Interviewer: How does a nanobody grip a site made largely of glycines, alanines and greasy side chains, with few charges to pair with? That is the problem posed by this PsbP-related protein from Deinococcus.

The target sequence is: MPLHATRASVFLACVLLNLSAQAGATPFHDAELGFSFQPPSGWKKRAVAGARVAYLAPEQIGGHTPNLNLVVTTSPTPITAQVIREGLAGIRAGIPDMRNYSEKQVRVAGATAYLLSYDGAARGQSLHAEQLVLVKANRVYTLTGGAPSSLGGRYSPIFQKVFRSVRFTK

The starting nanobody is: EVQLVESGGGLVQTGDSLRLSCAASGSTSGLYLMAWFRQAPGKQRELVARVNIGGRTDYADFAKVRFTISRDTAKQTVYLQMSSLRPEDTAVYYCAVWRGMLKYWGQGTQVTVSS

Here is the predicted structure of the unmutated complex.
């Protein structure tokens, strides 16, 4: 019954596509820190030196792979407002060709946080970066999303959704 | 997490040159700004020079002509070449690096310039 098998195969393919669309990304959870967030859907987890975790977009644009990473730094002393001001000044001074810098203090997951947005250069390419900087206890949690500057509008909503998903379980 | 070890300080004569080195170890991925500061007796600590990850340098006015900052990214090391040293350059010189939102300091190396 060749016509019957052909029609059944087309129907099954459509059903499988719908099931794949419902799968969500696995949350990142660090049990030691009690820190979690929801990574972008379809992005792949990768170990990167200096980062607690990194996620890479499946696409590459102009030799750049859009990404999101977490860096956690621990201070042996209390993290004061002056420490944070010096850190923000360091970012402004340390990123090549820094442009369009903005910062906003907010509360996220019960912690003081800073939302940063800026453009800069890396390896001859203009990149857009957005950062959520969280201060809790003696730690600073920095989530950074990066993409080509021309595509900042495309990726900013993806980064902001991740920032809104941050939770502390401790 | 980041340890900094300065070296190259010492006692020298007016007009001499010195090269300071600062090696970073530990969690050194993502060091994006490195700098030299100095503190003379009774003075506040002041920036001498800094270099960002892209190689752009900034100097204090007193350092622009006589001092050169550079970095070796493979060795995670920052250098300060000091030329035509003067007695007023006498200070403890401190290395600093930025990783994430935190700045890390070395313990300092003494430079003493005699007349």
């Amino acid at each position: 019954m060749p016509l019957h098998a052909t029609r059944a195969s087309v129907f099954l393919a459509c059903v499988l596509l719908n099931l794949s669309a419902q799968a969500g990304a696995t949350p990142f959870h660090d049990a030691e820190l009690g820190f979690s967030f929801q990574p972008p859907s379809g992005w792949k987890k990768r170990a990167v030196a200096g980062a607690r975790v990194a996620y890479l977009a499946p696409e590459q644009i102009g030799g750049h792979t859009p990404n999101l990473n977490l860096v956690v730094t621990t201070s042996p002393t209390p993290i004061t407002a002056q420490v944070i001001r010096e850190g923000l000044a360091g970012i402004r001074a340390g990123i090549p060709d820094m442009r369009n810098y903005s910062e906003k203090q907010v509360r996220v997951a019960g912690a003081t946080a800073y939302l940063l947005s800026y453009d800069g250069a890396a390896r001859g390419q203009s990149l857009h970066a957005e950062q959520l900087v969280l201060v809790k206890a003696n730690r600073v949690y920095t989530l950074t999303g990066g993409a080509p500057s021309s595509l900042g509008g495309r990726y900013s909503p993806i980064f902001q959704k991740v920032f809104r998903s941050v939770r502390f379980t401790k | 997490e980041v340890q900094l070890v300065e070296s190259g300080g010492g006692l020298v004569q007016t007009g001499d040159s010195l090269r300071l080195s600062c090696a970073a170890s530990g969690s050194t991925s993502g060091l994006y700004l490195m700098a030299w500061f100095r503190q003379a007796p009774g003075k506040q600590r002041e920036l001498v020079a800094r270099v960002n990850i892209g190689g752009r340098t900034d100097y204090a006015d007193f350092a622009k002509v006589r001092f050169t900052i550079s970095r070796d990214t493979a060795k995670q090391t920052v250098y300060l070449q000091m030329s035509s040293l003067r007695p007023e350059d006498t200070a403890v010189y401190y290395c600093a690096v930025w990783r994430g939102m935190l700045k890390y300091w070395g313990q300092g190396t003494q430079v003493t310039v005699s007349s």

Designer: The site is a helix, from target V83 to G94, beside a sheet. Its glycines leave backbone exposed, so shape and backbone hydrogen bonds are the main things on offer. All structures and outcomes here are computed, with a prediction model's assessment of the interface standing in for experiment. Each design is compared with the template, the best so far, and numbering is sequential along each chain, not an antibody scheme.

Interviewer: Take Y32I with W98F. In the binder, Y32 of CDR1 rests on target G90, I91 and G94, and W98 of CDR3 covers G90.

Designer: Predicted affinity is about unchanged, so the template stays. I32 keeps I91 and G94, and F98 still covers G90. Binder S29 gains a hydrogen bond to the target's A49 backbone, while binder L33 leaves G90. Both swaps could be neutral, or they could cancel.

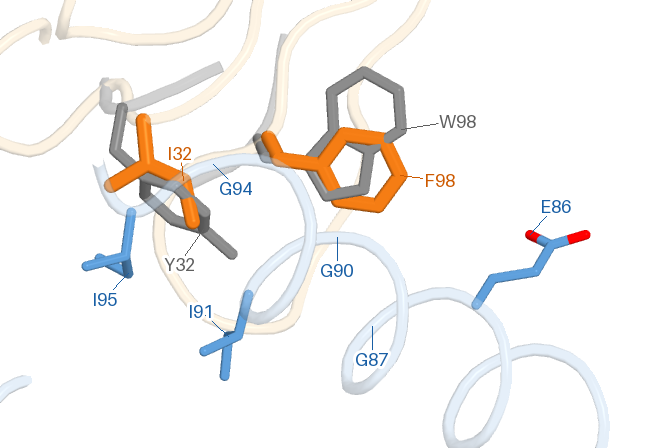
Y32I and W98F near target G90, I91 and G94, with old side chains gray, new ones orange and target residues blue. In every panel, a dashed line is a polar contact in that particular model; the discussion ignores those that don't recur across predictions.

Interviewer: What about L33P? This CDR1 leucine lies against target G90, A93 and G94.

Designer: Predicted affinity decreases sharply, and the model cannot place the binder reliably. Proline lacks leucine's reach and a backbone NH, so it may both uncover the helix and distort the loop.

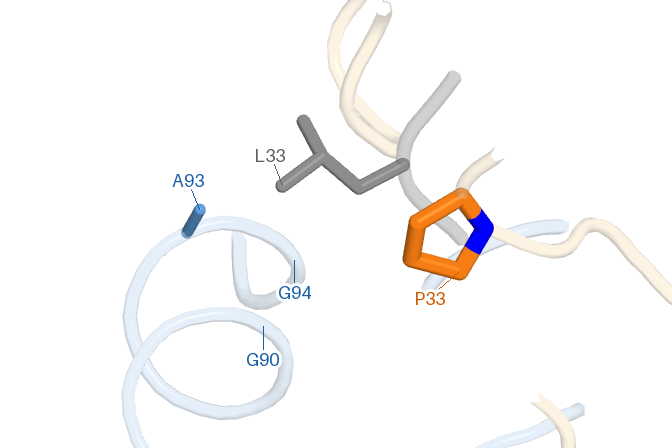
L33P with target G90, A93 and G94.

Interviewer: And L102E, in CDR3, where leucine packs against target T73 and S75?

Designer: It scores far below the template, again without a dependable binding mode. Those target residues are polar but uncharged, so pressing a carboxylate against them probably costs water contacts that nothing repays.

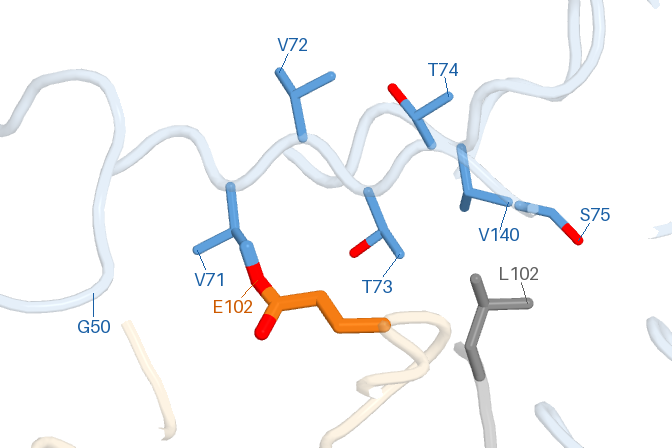
L102E with target T73, T74, S75 and V140.

Interviewer: Next come I53L and G100L together. Binder I53, in CDR2, touches target P96, while G100, in CDR3, has no stable contact.

Designer: The pair is expected to enhance affinity and becomes the template. L53 keeps P96 and forms a backbone-to-backbone hydrogen bond with target G94, while L100 reaches V71 on the sheet. Binder W98 gains a hydrogen bond to the target's E86 backbone, and Y32 reaches I95, though Y32 and L33 leave G90. Added nonpolar cover and a better seated CDR2 are both plausible reasons, and neither swap can be credited alone.

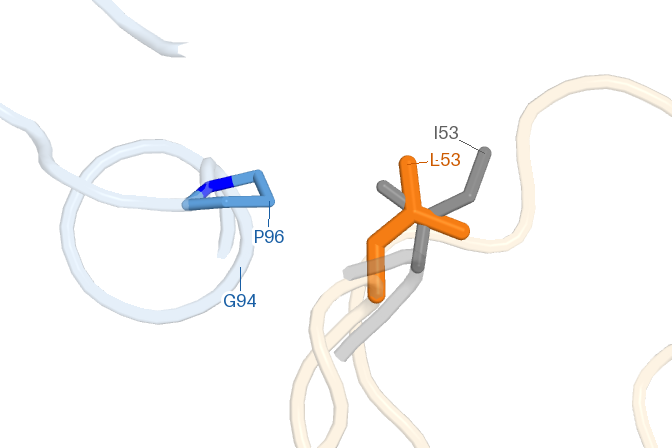
I53L with target G94 and P96.

Interviewer: How does W98Y fare, now that the tryptophan both covers target G90 and bonds to E86?

Designer: It is predicted to bind worse. Y98 makes no lasting contact, and binder K103 stops packing against E86. Tyrosine is aromatic and can donate a hydrogen bond, but its hydroxyl apparently cannot take the position of the indole NH.

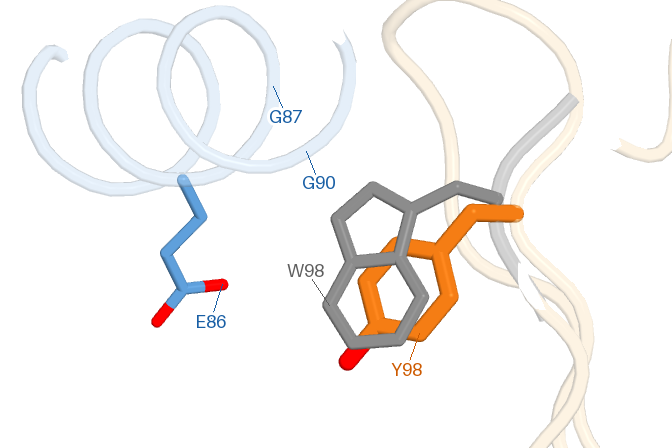
W98Y with target E86, G87 and G90.

Interviewer: Now N52S with G54R, both in CDR2. In this template N52 bonds to the target's A93 backbone and packs on G94, while G54 just grazes P96.

Designer: Predicted affinity decreases steeply, and no convincing complex emerges. Serine may be too short for the hydrogen bond, or arginine may crowd the loop. This design cannot separate the two.

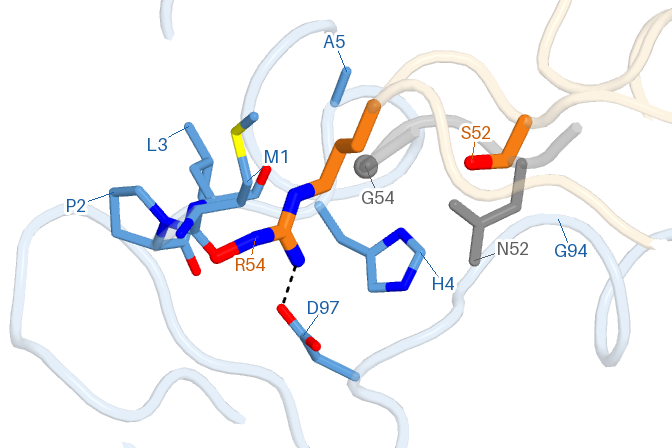
N52S and G54R with target G94, D97 and the N-terminal stretch from M1 to A5.

Interviewer: What does W98T do to that tryptophan's hold on target E86 and G90?

Designer: It is expected to reduce affinity greatly. T98 only brushes G90, and binder K103 loses its salt bridge and packing with E86, although L33 regains G90. The large ring seems to cover the helix and help position K103, which a small side chain cannot do.

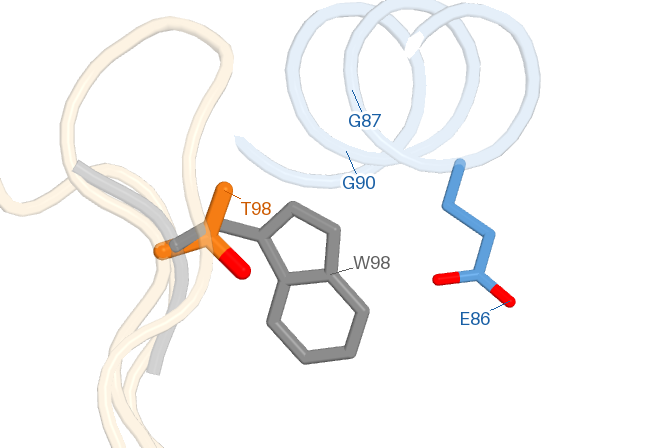
W98T with target E86, G87 and G90.

Interviewer: And N52V alone, replacing the amide that meets target A93 and G94?

Designer: That scores far below the template, with no trustworthy pose. Valine is close in size, but it branches near the backbone and its side chain cannot hydrogen bond. Either difference could matter at the end of a helix, where backbone carbonyls lack partners.

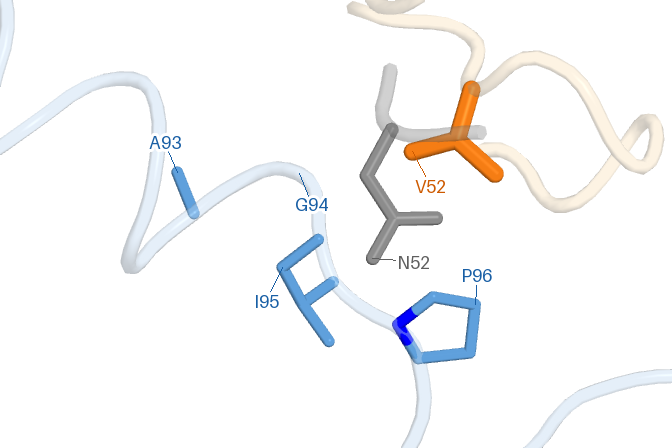
N52V with target A93, G94, I95 and P96.

Interviewer: Consider S29F in CDR1. The serine only skims target A49 and G50.

Designer: Predicted affinity increases, and F29 joins the template. The ring lies across target V48, G50, A51, N69 and V71. In the binder, R99 now packs on target T73 and L100 on T142, though K103 loses its packing on E86. The ring probably buries a shallow patch of sheet that serine leaves open.

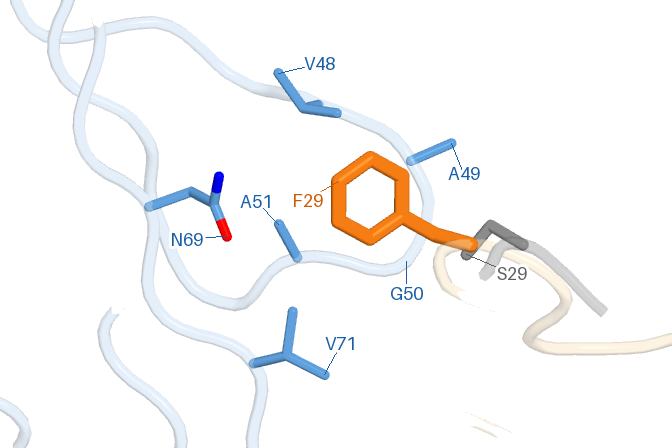
S29F with target V48, G50, A51, N69 and V71.

Interviewer: What about N52E? The asparagine still bonds to the target's A93 backbone and touches G94.

Designer: It is predicted to bind much worse. E52 stays against G94, but the hydrogen bond is gone. A carboxylate cannot donate to a carbonyl and would repel one. Together with the valine result, this suggests that the position wants a compact, neutral donor.

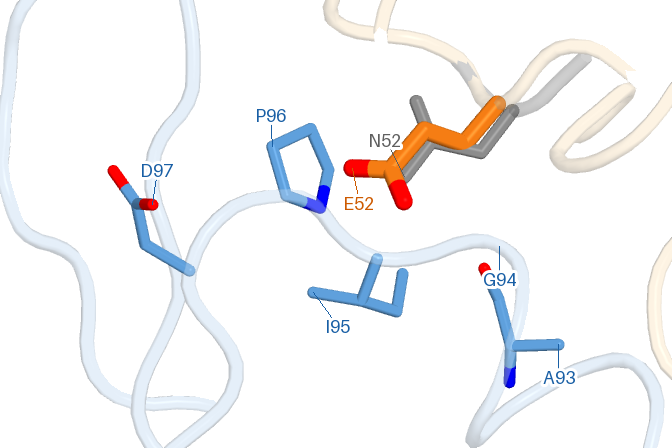
N52E with target A93, G94, P96 and D97.

Interviewer: Then R99H, in CDR3. Arginine bonds to the backbone of target G50 and lies along T73.

Designer: This is expected to reduce affinity. H99 makes only glancing contact with V71 and T73 and loses the G50 bond. Histidine likely lacks the length to reach that backbone.

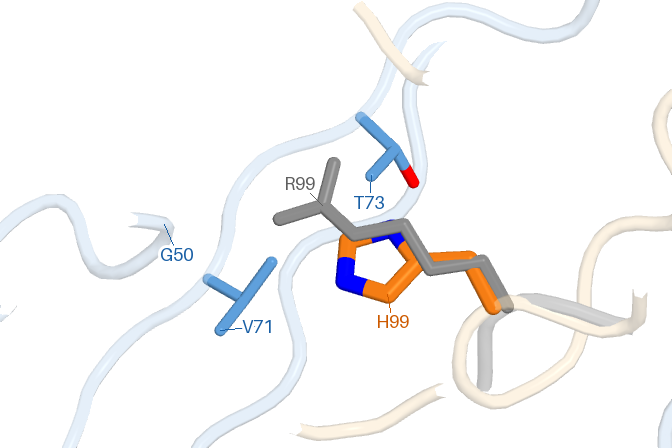
R99H with target G50, V71 and T73.

Interviewer: How about G54I, where the binder's glycine scarcely meets target P96?

Designer: Predicted affinity decreases a great deal. I54 does pack on P96, and binder Y32 trades I95 for G90 and a bond to the I91 backbone. But binder L33 and N52 both lose their hold on target A93. The added bulk seems to shift the binder on the helix, and glycine's backbone freedom may also matter.

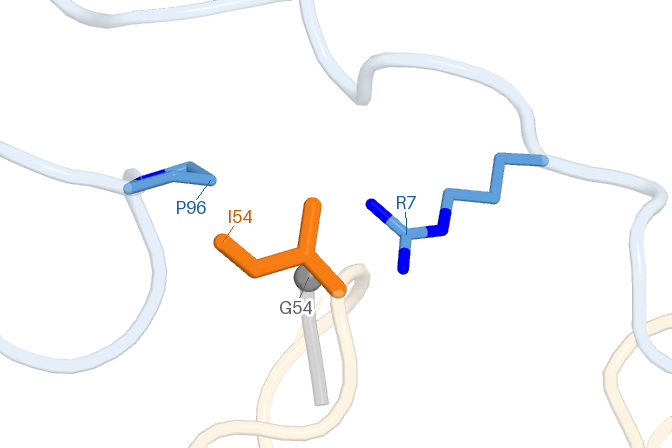
G54I with target R7 and P96, the old binder laid onto the new pose.

Interviewer: Take L33Y with R56N. Binder L33 sits on target A93 and G94, and R56, in CDR2, has no consistent contact.

Designer: The design scores well below the template. Y33 touches G90 and A93 but not G94, and N56 finds no stable partner. Binder Y32 also loses G94, and W98 loses G90. The ring may be displacing its neighbours, although R56N could contribute indirectly.

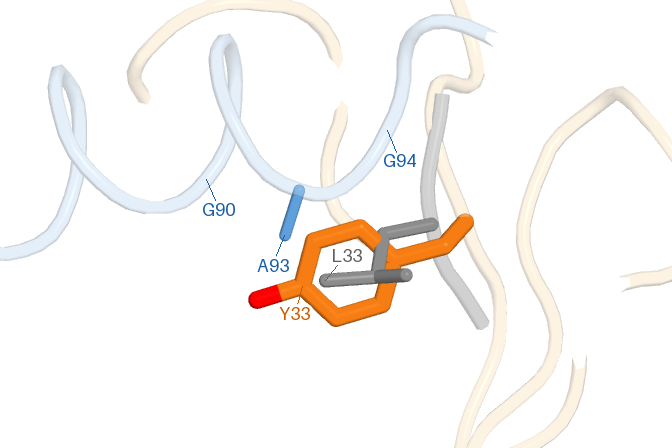
L33Y with target G90, A93 and G94.

Interviewer: And F29P with L53V? Binder F29 covers the patch around target V48 and V71, while L53 touches P96 and bonds through its backbone to G94.

Designer: That pair is predicted to bind far worse. P29 touches only A49, and V53 keeps P96 without the G94 bond. Binder M101 leaves target L88, while R99 gains packing on G50. Either swap could be responsible. Valine, like the original isoleucine, is beta-branched and lacks the bond seen with leucine, hinting that branching hinders it.

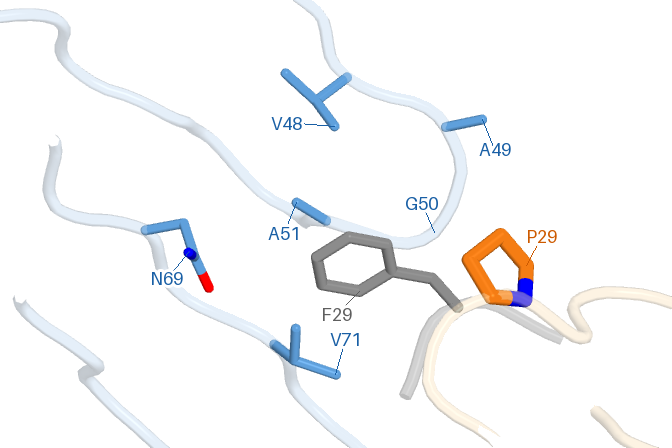
F29P with target V48, A49, G50 and V71.

Interviewer: What happens with L33E, at the leucine facing target A93 and G94?

Designer: It is expected to reduce affinity drastically, and the model settles on no reliable arrangement. A methyl group and bare helix backbone offer little to a negative charge, which probably explains it.

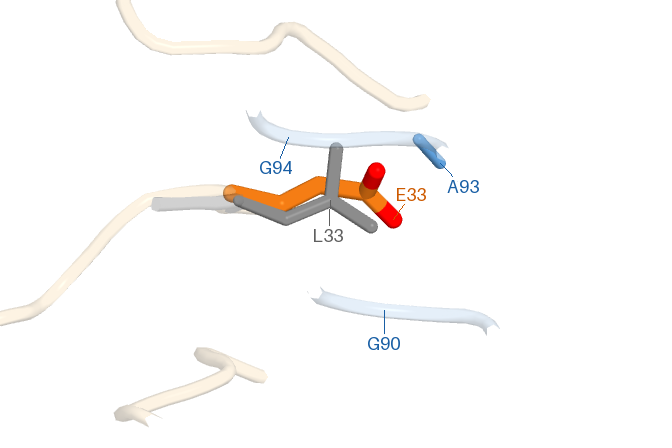
L33E with target G90, A93 and G94, the variant laid onto the earlier design's pose.

Interviewer: Now Y32I by itself. Here the tyrosine packs on target I91, G94 and I95 and hydrogen bonds to Q131.

Designer: It scores above the template and is carried forward. I32 keeps I91 and G94, gives up I95 and Q131, and adds nothing, so the contacts do not explain the gain. A compact aliphatic group may simply fit more easily. The earlier neutral result included W98F and used a different template, so the two need not conflict.

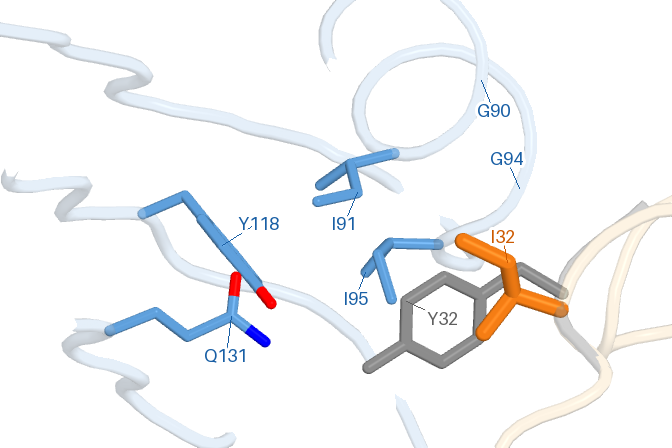
Y32I with target I91, G94, I95 and Q131.

Interviewer: What of L33V with R50Q? The leucine covers target A93 and G94, and binder R50, in CDR2, only grazes A93.

Designer: Predicted affinity decreases markedly. V33 makes just faint contact with G90, A93 and G94, Q50 still grazes A93, and binder W98 loses its bond to E86. Valine may be too short to seat the helix, though R50Q may share the blame.

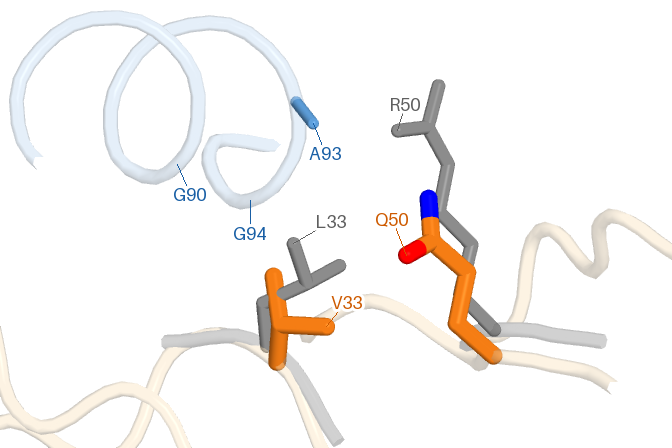
L33V and R50Q with target G90, A93 and G94.

Interviewer: And M101W? This CDR3 methionine sits between helix and sheet, against target I84, G87, L88, V133 and V140.

Designer: It is predicted to bind much worse. W101 keeps most of those partners and swaps I84 for I91 and L116, but binder W98 loses its E86 bond. A rigid ring probably wedges into a space where flexible methionine adapts, disturbing the loop despite its own extensive packing.

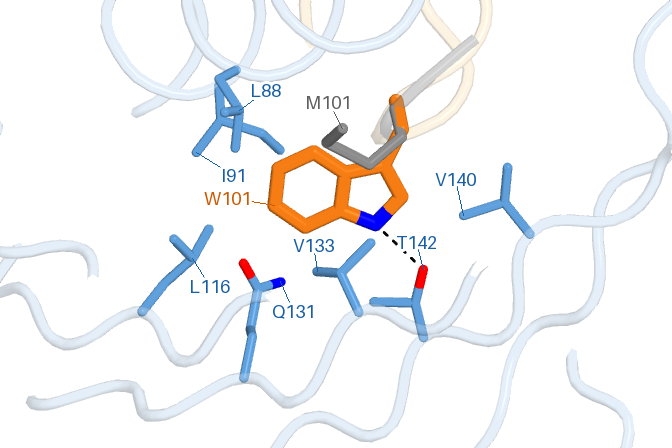
M101W with target L88, I91, L116, V133 and V140.

Interviewer: Which design comes out best overall?

Designer: The one carrying S29F, Y32I, I53L and G100L. It is predicted to bind far better than the start, with a confidently modelled interface.

Its sequence is: EVQLVESGGGLVQTGDSLRLSCAASGSTFGLILMAWFRQAPGKQRELVARVNLGGRTDYADFAKVRFTISRDTAKQTVYLQMSSLRPEDTAVYYCAVWRLMLKYWGQGTQVTVSS

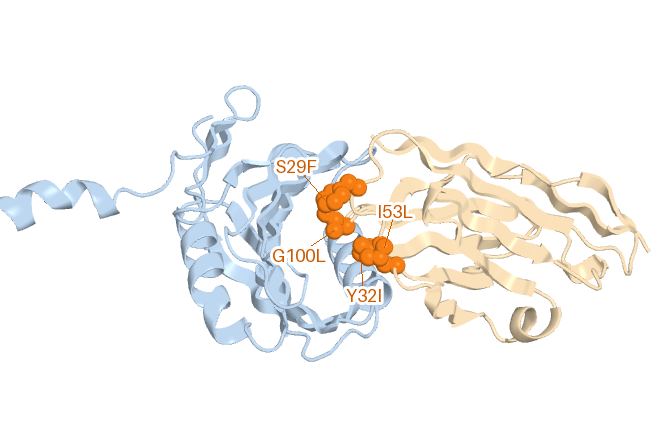
The final complex, with the target pale blue, the binder pale orange and side chains that differ from the start as orange spheres.

Interviewer: So what does this target want from a binder?

Designer: The predictions favor closely fitted nonpolar side chains across both sheet and helix. On the sheet, that means an aromatic ring at binder position 29, over target V48 and V71, and leucine at 102, against T73 and S75. Flexible M101 suits the groove between the two. On the helix, they favor isoleucine at 32 and leucine at 33, around target I91, A93 and G94. Leucines at 53 and 100 are supported as a pair.

The polar contacts they favor are mostly with target backbone: binder W98 to E86, R99 to G50 and L53 to G94, plus the salt bridge from K103 to E86. Asparagine remains the choice at 52, though its A93 bond is not evident in the final model, and glycine at 54.

The predictions argue against acids at 33, 52 and 102, proline at 33, extra bulk at 54 or 101, and shorter side chains at 98 or 99. On this shallow surface, a new contact tends to pay only when its neighbours keep their hold.